A glutamate in a loop just past a helix marked the antibody's site on the target, an anti-sigma factor antagonist from Bacillales. The starting Fv reached this acid with both its heavy chain (HC) and its light chain (LC). All structures and binding outcomes described here were computed, not measured.

Target sequence: MQIYQRSRVTILDIKSEVTIKNSDLFRTTMQRLLNHPSLHLILNLEHVTYLNSSALGIIADIAIKAKEAEKELVITGIQSPMNEIFEVVKFDTFMKIFSTAEEAIDYFEQH

Starting Fv: VH: QVQLVQSGAEVKKPGASVKVSCKAFGYTFTDFNMHWVRQAPGQGLEWVGWIAPFSGRTNYAQKFQGRVTMTRDTSISTAYMELSRLRSDDTAVYYCARFGGYSSSRHIWGQGTMVTVSS VL: DIQMTQSPSSVSASVGDRVTIACRASESVGYMLNWYQQRPGKAPQLLIYAADYLESGVPSRFSGSGSGTDFTLTINSLQPEDFATYYCQQRSNGKYTFGGGTKLEIK

Predicted structure:
């Protein structure tokens, strides 16, 4: 899990699956993303094939907190079949989802 | 038309409390934080805090912690700010404001509520 | 809480002048800084958000710059309607902090 900045956007790259073994690290890293001094936050999932229910709960919690902090968190790079899980839990009704991190950066730079 | 309408001016004595209301029109009340900002006569802007109407969660400036309470009633799209143990230096215009989300240019301010604290 | 320092506290200038107002944060706020204009007897109005993005309807003679701790508002070719007090505001820590204000007066 890696946090870096590109332009004015802070990006969390998740390099592998989120499981019970790394769930605490994921929670801590998502909180670091939220607290980064940026208004524009990306959770990049392009390399992720699996998220457990705990990870989905963490994402939802951080998305609510980002909204309360008046920051924008978006998700990028969701691959099949994981995109179906996000539709079932209705994340696309509360968060913007982009195919790539580049699309999300372009969106943020346009305002 | 997006609009914030505040309750009328108040005159209070030191030690009393005041509760200012802010009714939202023309947008989904629960989608945005409601901020409170005050300005004493001839002075600068001072952020008091915000309430998130969806959750009821609040965040206050340290200076007001313990004296301010922000609440809301989502059924009537109304936010409230209550300031207790008033003193003369609490005399100010109190604004409610919706600061735009990051995809929006829509900062909206209420008309302000004058609160005068005098003995 | 983060402290915001504006300078100068007041500026006298003529129509057509370039005016520059500085804002400094006690710690890094990234680019999470807004500029507001407040005319006498009115609520404040947003001019600049995210350090250098112009709010819709704001004249292009206004511009913002900076990041981290040091920020600048510039007004090119000052107009009579620009008489106002200007405030910076940081929002990086879940709280909002205004600077002390800069009053712009015409000579």
């Amino acid at each position: 899990m890696q946090i870096y900045q590109r332009s004015r956007v802070t990006i969390l790259d998740i390099k592998s699956e989120v499981t019970i073994k790394n769930s605490d690290l994921f929670r801590t890293t998502m909180q670091r993303l939220l607290n980064h001094p940026s208004l524009h936050l990306i959770l990049n999932l392009e390399h992720v094939t699996y998220l457990n229910s705990s990870a989905l709960g963490i994402i939802a919690d951080i998305a609510i907190k980002a909204k309360e902090a008046e920051k924008e968190l978006v998700i990028t790079g969701i691959q099949s079949p994981m995109n179906e899980i996000f539709e079932v839990v209705k994340f696309d009704t509360f968060m913007k989802i982009f195919s790539t991190a580049e699309e999300a950066i372009d969106y943020f730079e346009q305002h | 038309q997006v609009q914030l309408v505040q309750s009328g001016a108040e005159v209070k004595k030191p030690g009393a409390s005041v509760k200012v209301s802010c009714k939202a029109f023309g947008y989904t009340f629960t989608d945005f934080n409601m901020h409170w900002v005050r300005q004493a006569p001839g002075q600068g802007l001072e952020w008091v805090g915000w309430i998130a109407p969806f959750s009821g969660r609040t965040n206050y400036a340290q200076k007001f912690q313990g004296r301010v309470t922000m609440t809301r009633d989502t059924s009537i799209s109304t936010a409230y700010m209550e300031l207790s143990r008033l003193r003369s230096d609490d005399t100010a215009v109190y604004y409610c404001a919706r600061f735009g989300g990051y995809s929006s240019s829509r900062h909206i301010w209420g008309q302000g509520t004058m609160v005068t604290v005098s003995s | 809480d983060i402290q915001m320092t504006q300078s100068p506290s007041s500026v006298s200038a003529s129509v057509g002048d370039r005016v520059t107002i500085a804002c400094r944060a006690s710690e890094s706020v990234g680019y999470m800084l807004n500029w507001y204009q407040q005319r006498p007897g009115k609520a404040p109005q947003l001019l600049i958000y995210a350090a250098d993005y112009l709010e819709s309807g704001v004249p292009s003679r206004f511009s913002g710059s900076g990041s981290g701790t040091d920020f600048t508002l510039t007004i090119n070719s000052l107009q009579p309607e620009d008489f106002a007090t200007y405030y910076c505001q940081q929002r990086s820590n879940g709280k909002y902090t205004f600077g002390g204000g800069t009053k712009l007066e015409i000579k």

Numbering ran sequentially along each chain, and residues without an HC or LC label belonged to the target. The loop glutamate was E70, and a second acid, E68, sat nearby on the helix. Each variant was compared with its parent, the best design so far.

With HC N33S/S103N, predicted binding came out far weaker than for the parent. In CDR-H1, HC N33 had hydrogen-bonded to the E68 backbone and rested against both glutamates, whereas HC S103 in CDR-H3 had no stable contact. The shorter serine may have fallen short of that backbone, but the variant could not be placed reliably.

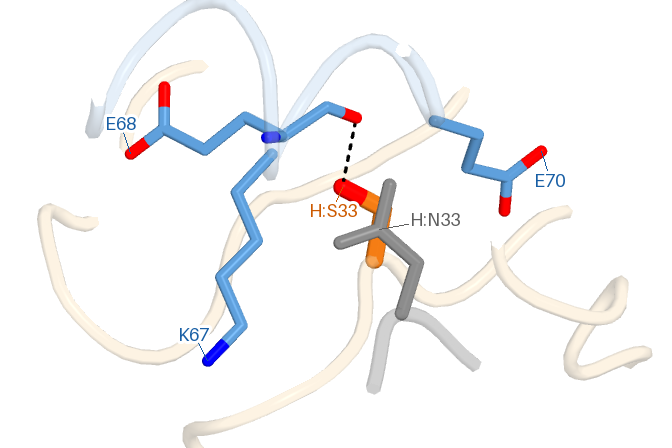
HC N33S beside K67, E68 and E70, with the old side chain gray, the new one orange and target residues blue. These views use one predicted model apiece and draw its polar contacts as dashes; the text follows the consensus of the predictions, so the two can differ.

The HC W50V/S55I variant was expected to bind much more weakly than the parent. Both CDR-H2 residues had held E68, the tryptophan by packing and the serine by a hydrogen bond. No convincing complex emerged, plausibly because valine offered less surface and isoleucine no hydroxyl.

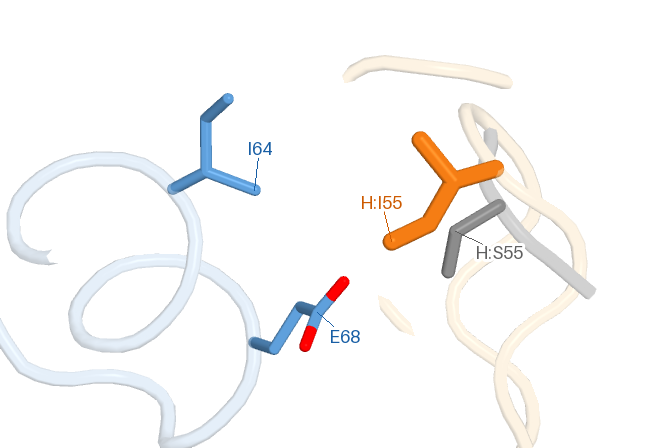
HC S55I near I64 and E68.

Following LC Y96R, the Fv was predicted to bind more tightly. This CDR-L3 position exchanged a hydrogen bond to E70 for a salt bridge. Pairing the carboxylate with a positive charge apparently outweighed the loss of HC H35's packing against it, and the variant became the parent.

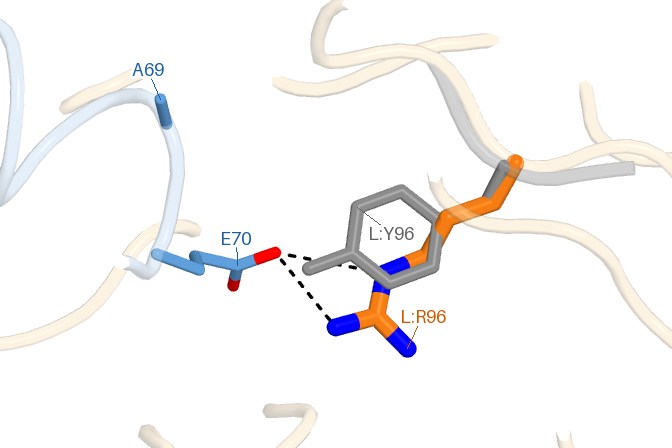
LC Y96R with A69 and E70.

With HC H35N/S55R and LC R91T, computed binding fell far below the parent's. HC H35 had hydrogen-bonded to E70 and HC S55 to E68, while LC R91 in CDR-L3 had lain against L39 and E70 and bonded to the backbone of A69 and E70. Threonine probably lacked that reach, although no dependable structure resulted and no single mutation could be blamed.

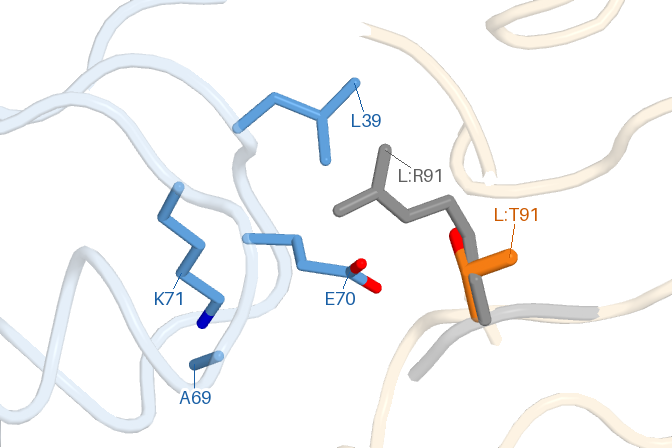
LC R91T among L39, A69, E70 and K71.

One would have expected the HC A52R and LC Y31L/R91Y variant to bind more weakly than the parent. The Fv sat differently, with LC Y91 against K67 and E68. HC R52 lost the alanine's contact with E68, perhaps for lack of room. In CDR-L1, LC L31 kept neither the tyrosine's packing nor its hydrogen bonds to the R8 and L39 backbone.

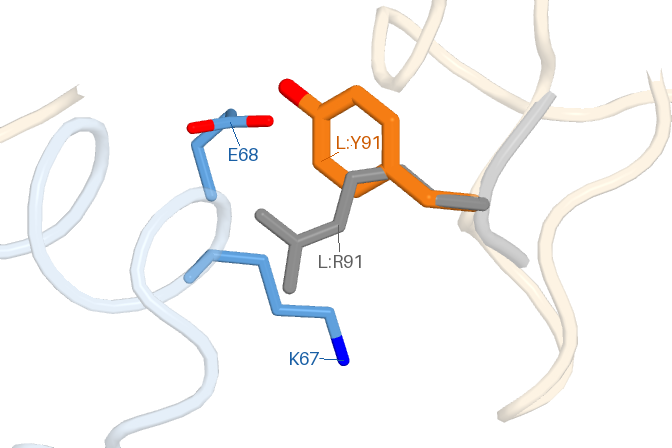
LC R91Y beside K67 and E68.

After HC D31Q/N33H and LC Y53K, the modelled Fv bound far less tightly. The mutations removed the charge that had paired HC D31 with K67, the amide that had bonded to the E68 backbone, and a CDR-L2 ring that had touched H111. Any of these could have mattered, since the variant's placement was uncertain.

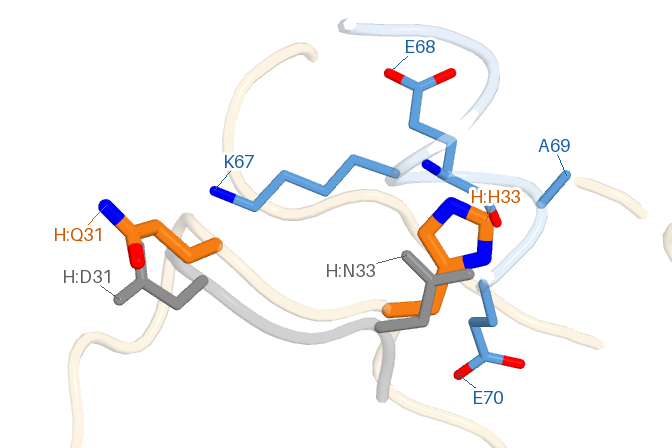
HC D31Q/N33H near K67, E68 and E70.

With HC Y102F, predicted binding came out about equal to the parent's. The CDR-H3 ring stayed against H40 and traded L39 for E72, suggesting that its hydroxyl contributed little. The parent was retained.

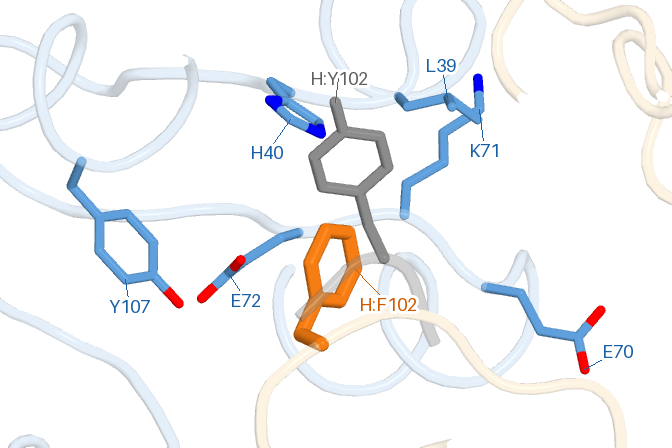
HC Y102F with nearby residues including L39, H40 and E72.

The HC Y102D and LC Y31F variant was expected to bind more weakly than the parent. The aspartate gave up the ring's packing and brought a negative charge close to E72, a likely repulsion. LC F31 still touched R8 but, lacking a hydroxyl, lost the backbone hydrogen bonds. Renewed packing of HC H35 on E70 and LC Y53 on R8 evidently did not compensate.

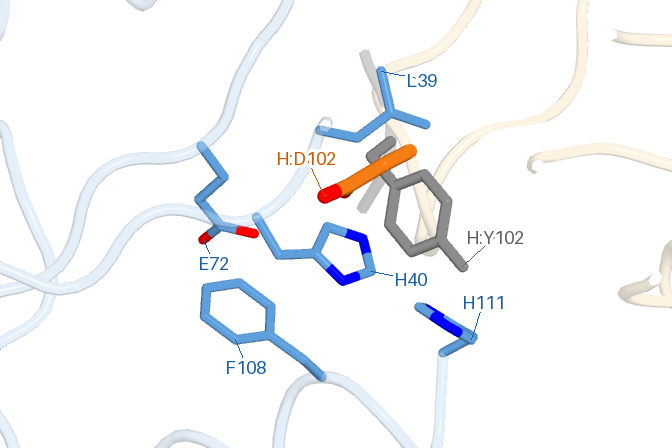
HC Y102D near L39, H40 and E72.

Following LC R96H, the Fv was computed to bind less tightly. Histidine, shorter and mostly neutral, only grazed E70. LC R91 took up a salt bridge with that acid, but LC Y31 lost its hold on S38 and L39. Arginine thus outperformed both rings at LC position 96, probably by combining charge with reach.

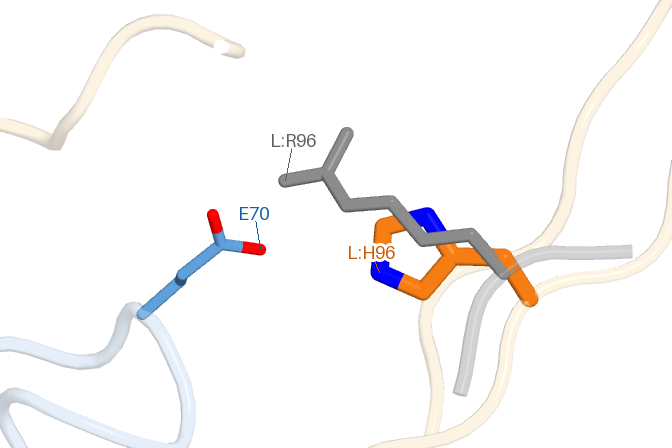
LC R96H beside E70.

With HC S104Y and LC S92M, predicted binding came out stronger than for the parent. In CDR-L3, methionine settled against the nonpolar ring of P37, where serine had made no lasting contact. HC position 104 had no steady partner before or after, so the methionine offered the likelier explanation, though it was not tested alone. Both mutations were carried forward.

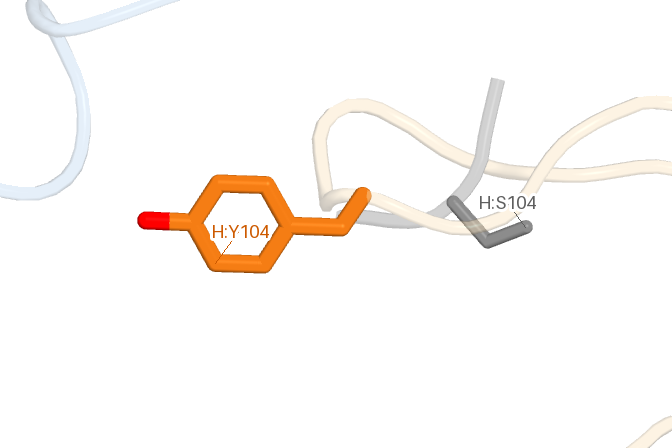
HC S104Y, with no target residue close enough to draw.

One would have expected the HC H35K and LC Y49H variant to bind much more weakly than the parent. HC H35 had hydrogen-bonded to E70, while the framework residue LC Y49 had only brushed H111. Despite its complementary charge, lysine may have fitted poorly in the histidine's place, but there was no reliable complex to inspect.

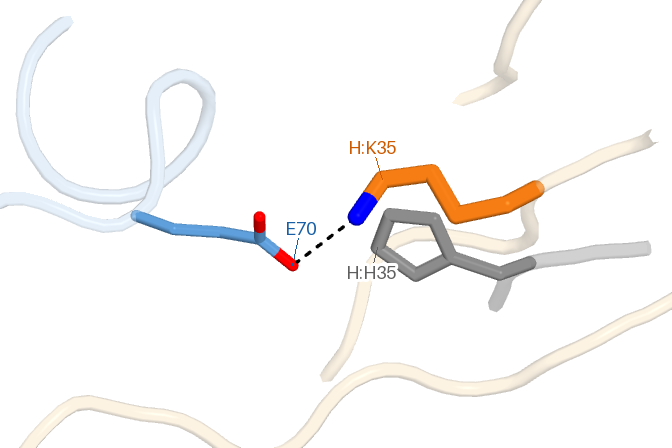
HC H35K next to E70.

After HC H35K and LC R91N, the Fv was predicted to bind far less tightly. The histidine's bond to E70 was again forfeited, along with the arginine that had spanned L39 and the E70 backbone, and no clear binding mode appeared. Every variant altering either position had fared worse, although always with other mutations present.

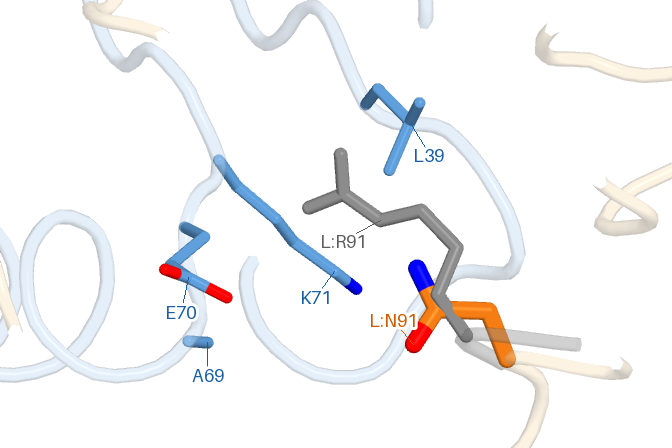
LC R91N among L39, A69, E70 and K71.

With HC N33H/F54L/S103Q, computed binding came out far weaker than for the parent. HC F54 had lacked a steady partner, and HC S103 had merely skimmed E72 and H111. Losing the bond from HC N33 to the E68 backbone was therefore the main suspect, though the variant's position on the target remained unresolved.

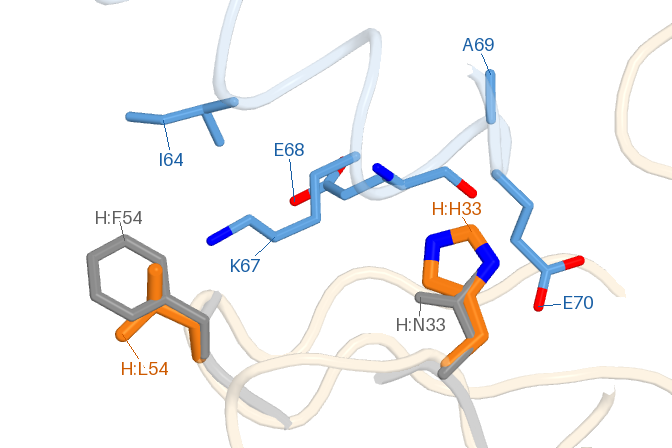
HC N33H/F54L near I64, E68 and E70.

The HC S55T and LC G30S variant was expected to bind more tightly than the parent. Unlike the earlier isoleucine and arginine, threonine preserved a hydroxyl for E68, and it added packing there. LC S30 gained a hydrogen bond to the P37 backbone, while HC Y102 met E70 and HC Y104 met Y107. Either mutation could have helped, and both were kept.

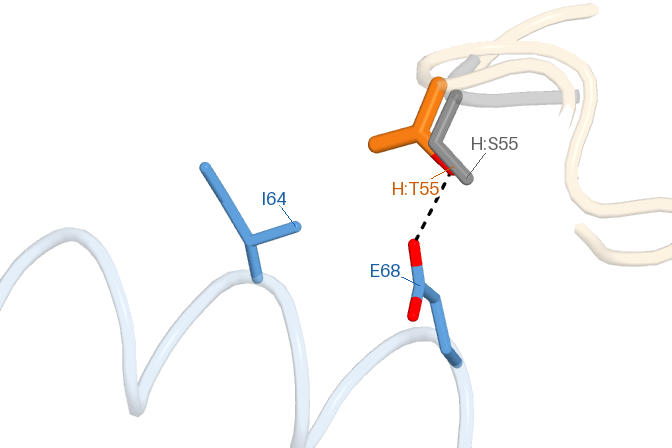
HC S55T with I64 and E68.

Following HC G101S/Y102P/S103P, the modelled Fv bound more tightly. HC P103 leaned on H111 and HC T30 gained a backbone hydrogen bond with K67, while HC S101 and HC P102 made no steady contact. The replaced tyrosine's packing was lost, as was that of HC Y104 on H111 and LC R91 on E70. Contacts alone did not explain the gain, though the prolines may have stiffened CDR-H3. All three mutations were retained.

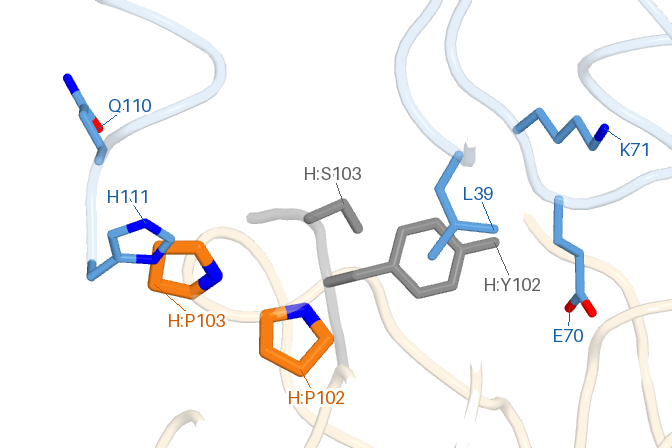
HC Y102P/S103P near L39, E70 and H111.

This last variant was the best overall, with predicted binding far stronger than at the start. It carried HC S55T/G101S/Y102P/S103P/S104Y and LC G30S/S92M/Y96R.

Final Fv: VH: QVQLVQSGAEVKKPGASVKVSCKAFGYTFTDFNMHWVRQAPGQGLEWVGWIAPFTGRTNYAQKFQGRVTMTRDTSISTAYMELSRLRSDDTAVYYCARFGSPPYSRHIWGQGTMVTVSS VL: DIQMTQSPSSVSASVGDRVTIACRASESVSYMLNWYQQRPGKAPQLLIYAADYLESGVPSRFSGSGSGTDFTLTINSLQPEDFATYYCQQRMNGKRTFGGGTKLEIK

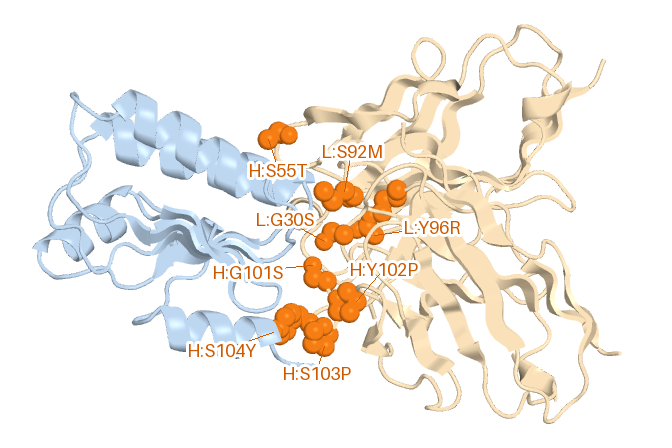
The final complex, with the target pale blue, the Fv pale orange and side chains that differ from the start as orange spheres.

The predictions favored surrounding both glutamates with well-fitted partners. For E70, that meant a long cation at LC R96, a hydrogen bond from HC H35, and LC R91 reaching the backbone. For E68, it meant a salt bridge from HC R57, a hydroxyl at HC T55, an amide at HC N33, and packing from aromatic HC W50 and small HC A52. Further out, they favored keeping LC Y31 against R8 and L39 and acidic LC D52 beside R8, with nonpolar packing and a small hydrogen-bond donor added at P37. CDR-H3 tolerated considerable remodelling. The changes to avoid, mostly inferred from combined mutations, were placing an acid near E72, removing hydroxyls that bonded to the target, shortening the CDR-L3 arginines, and forcing long cations into compact positions around the glutamates.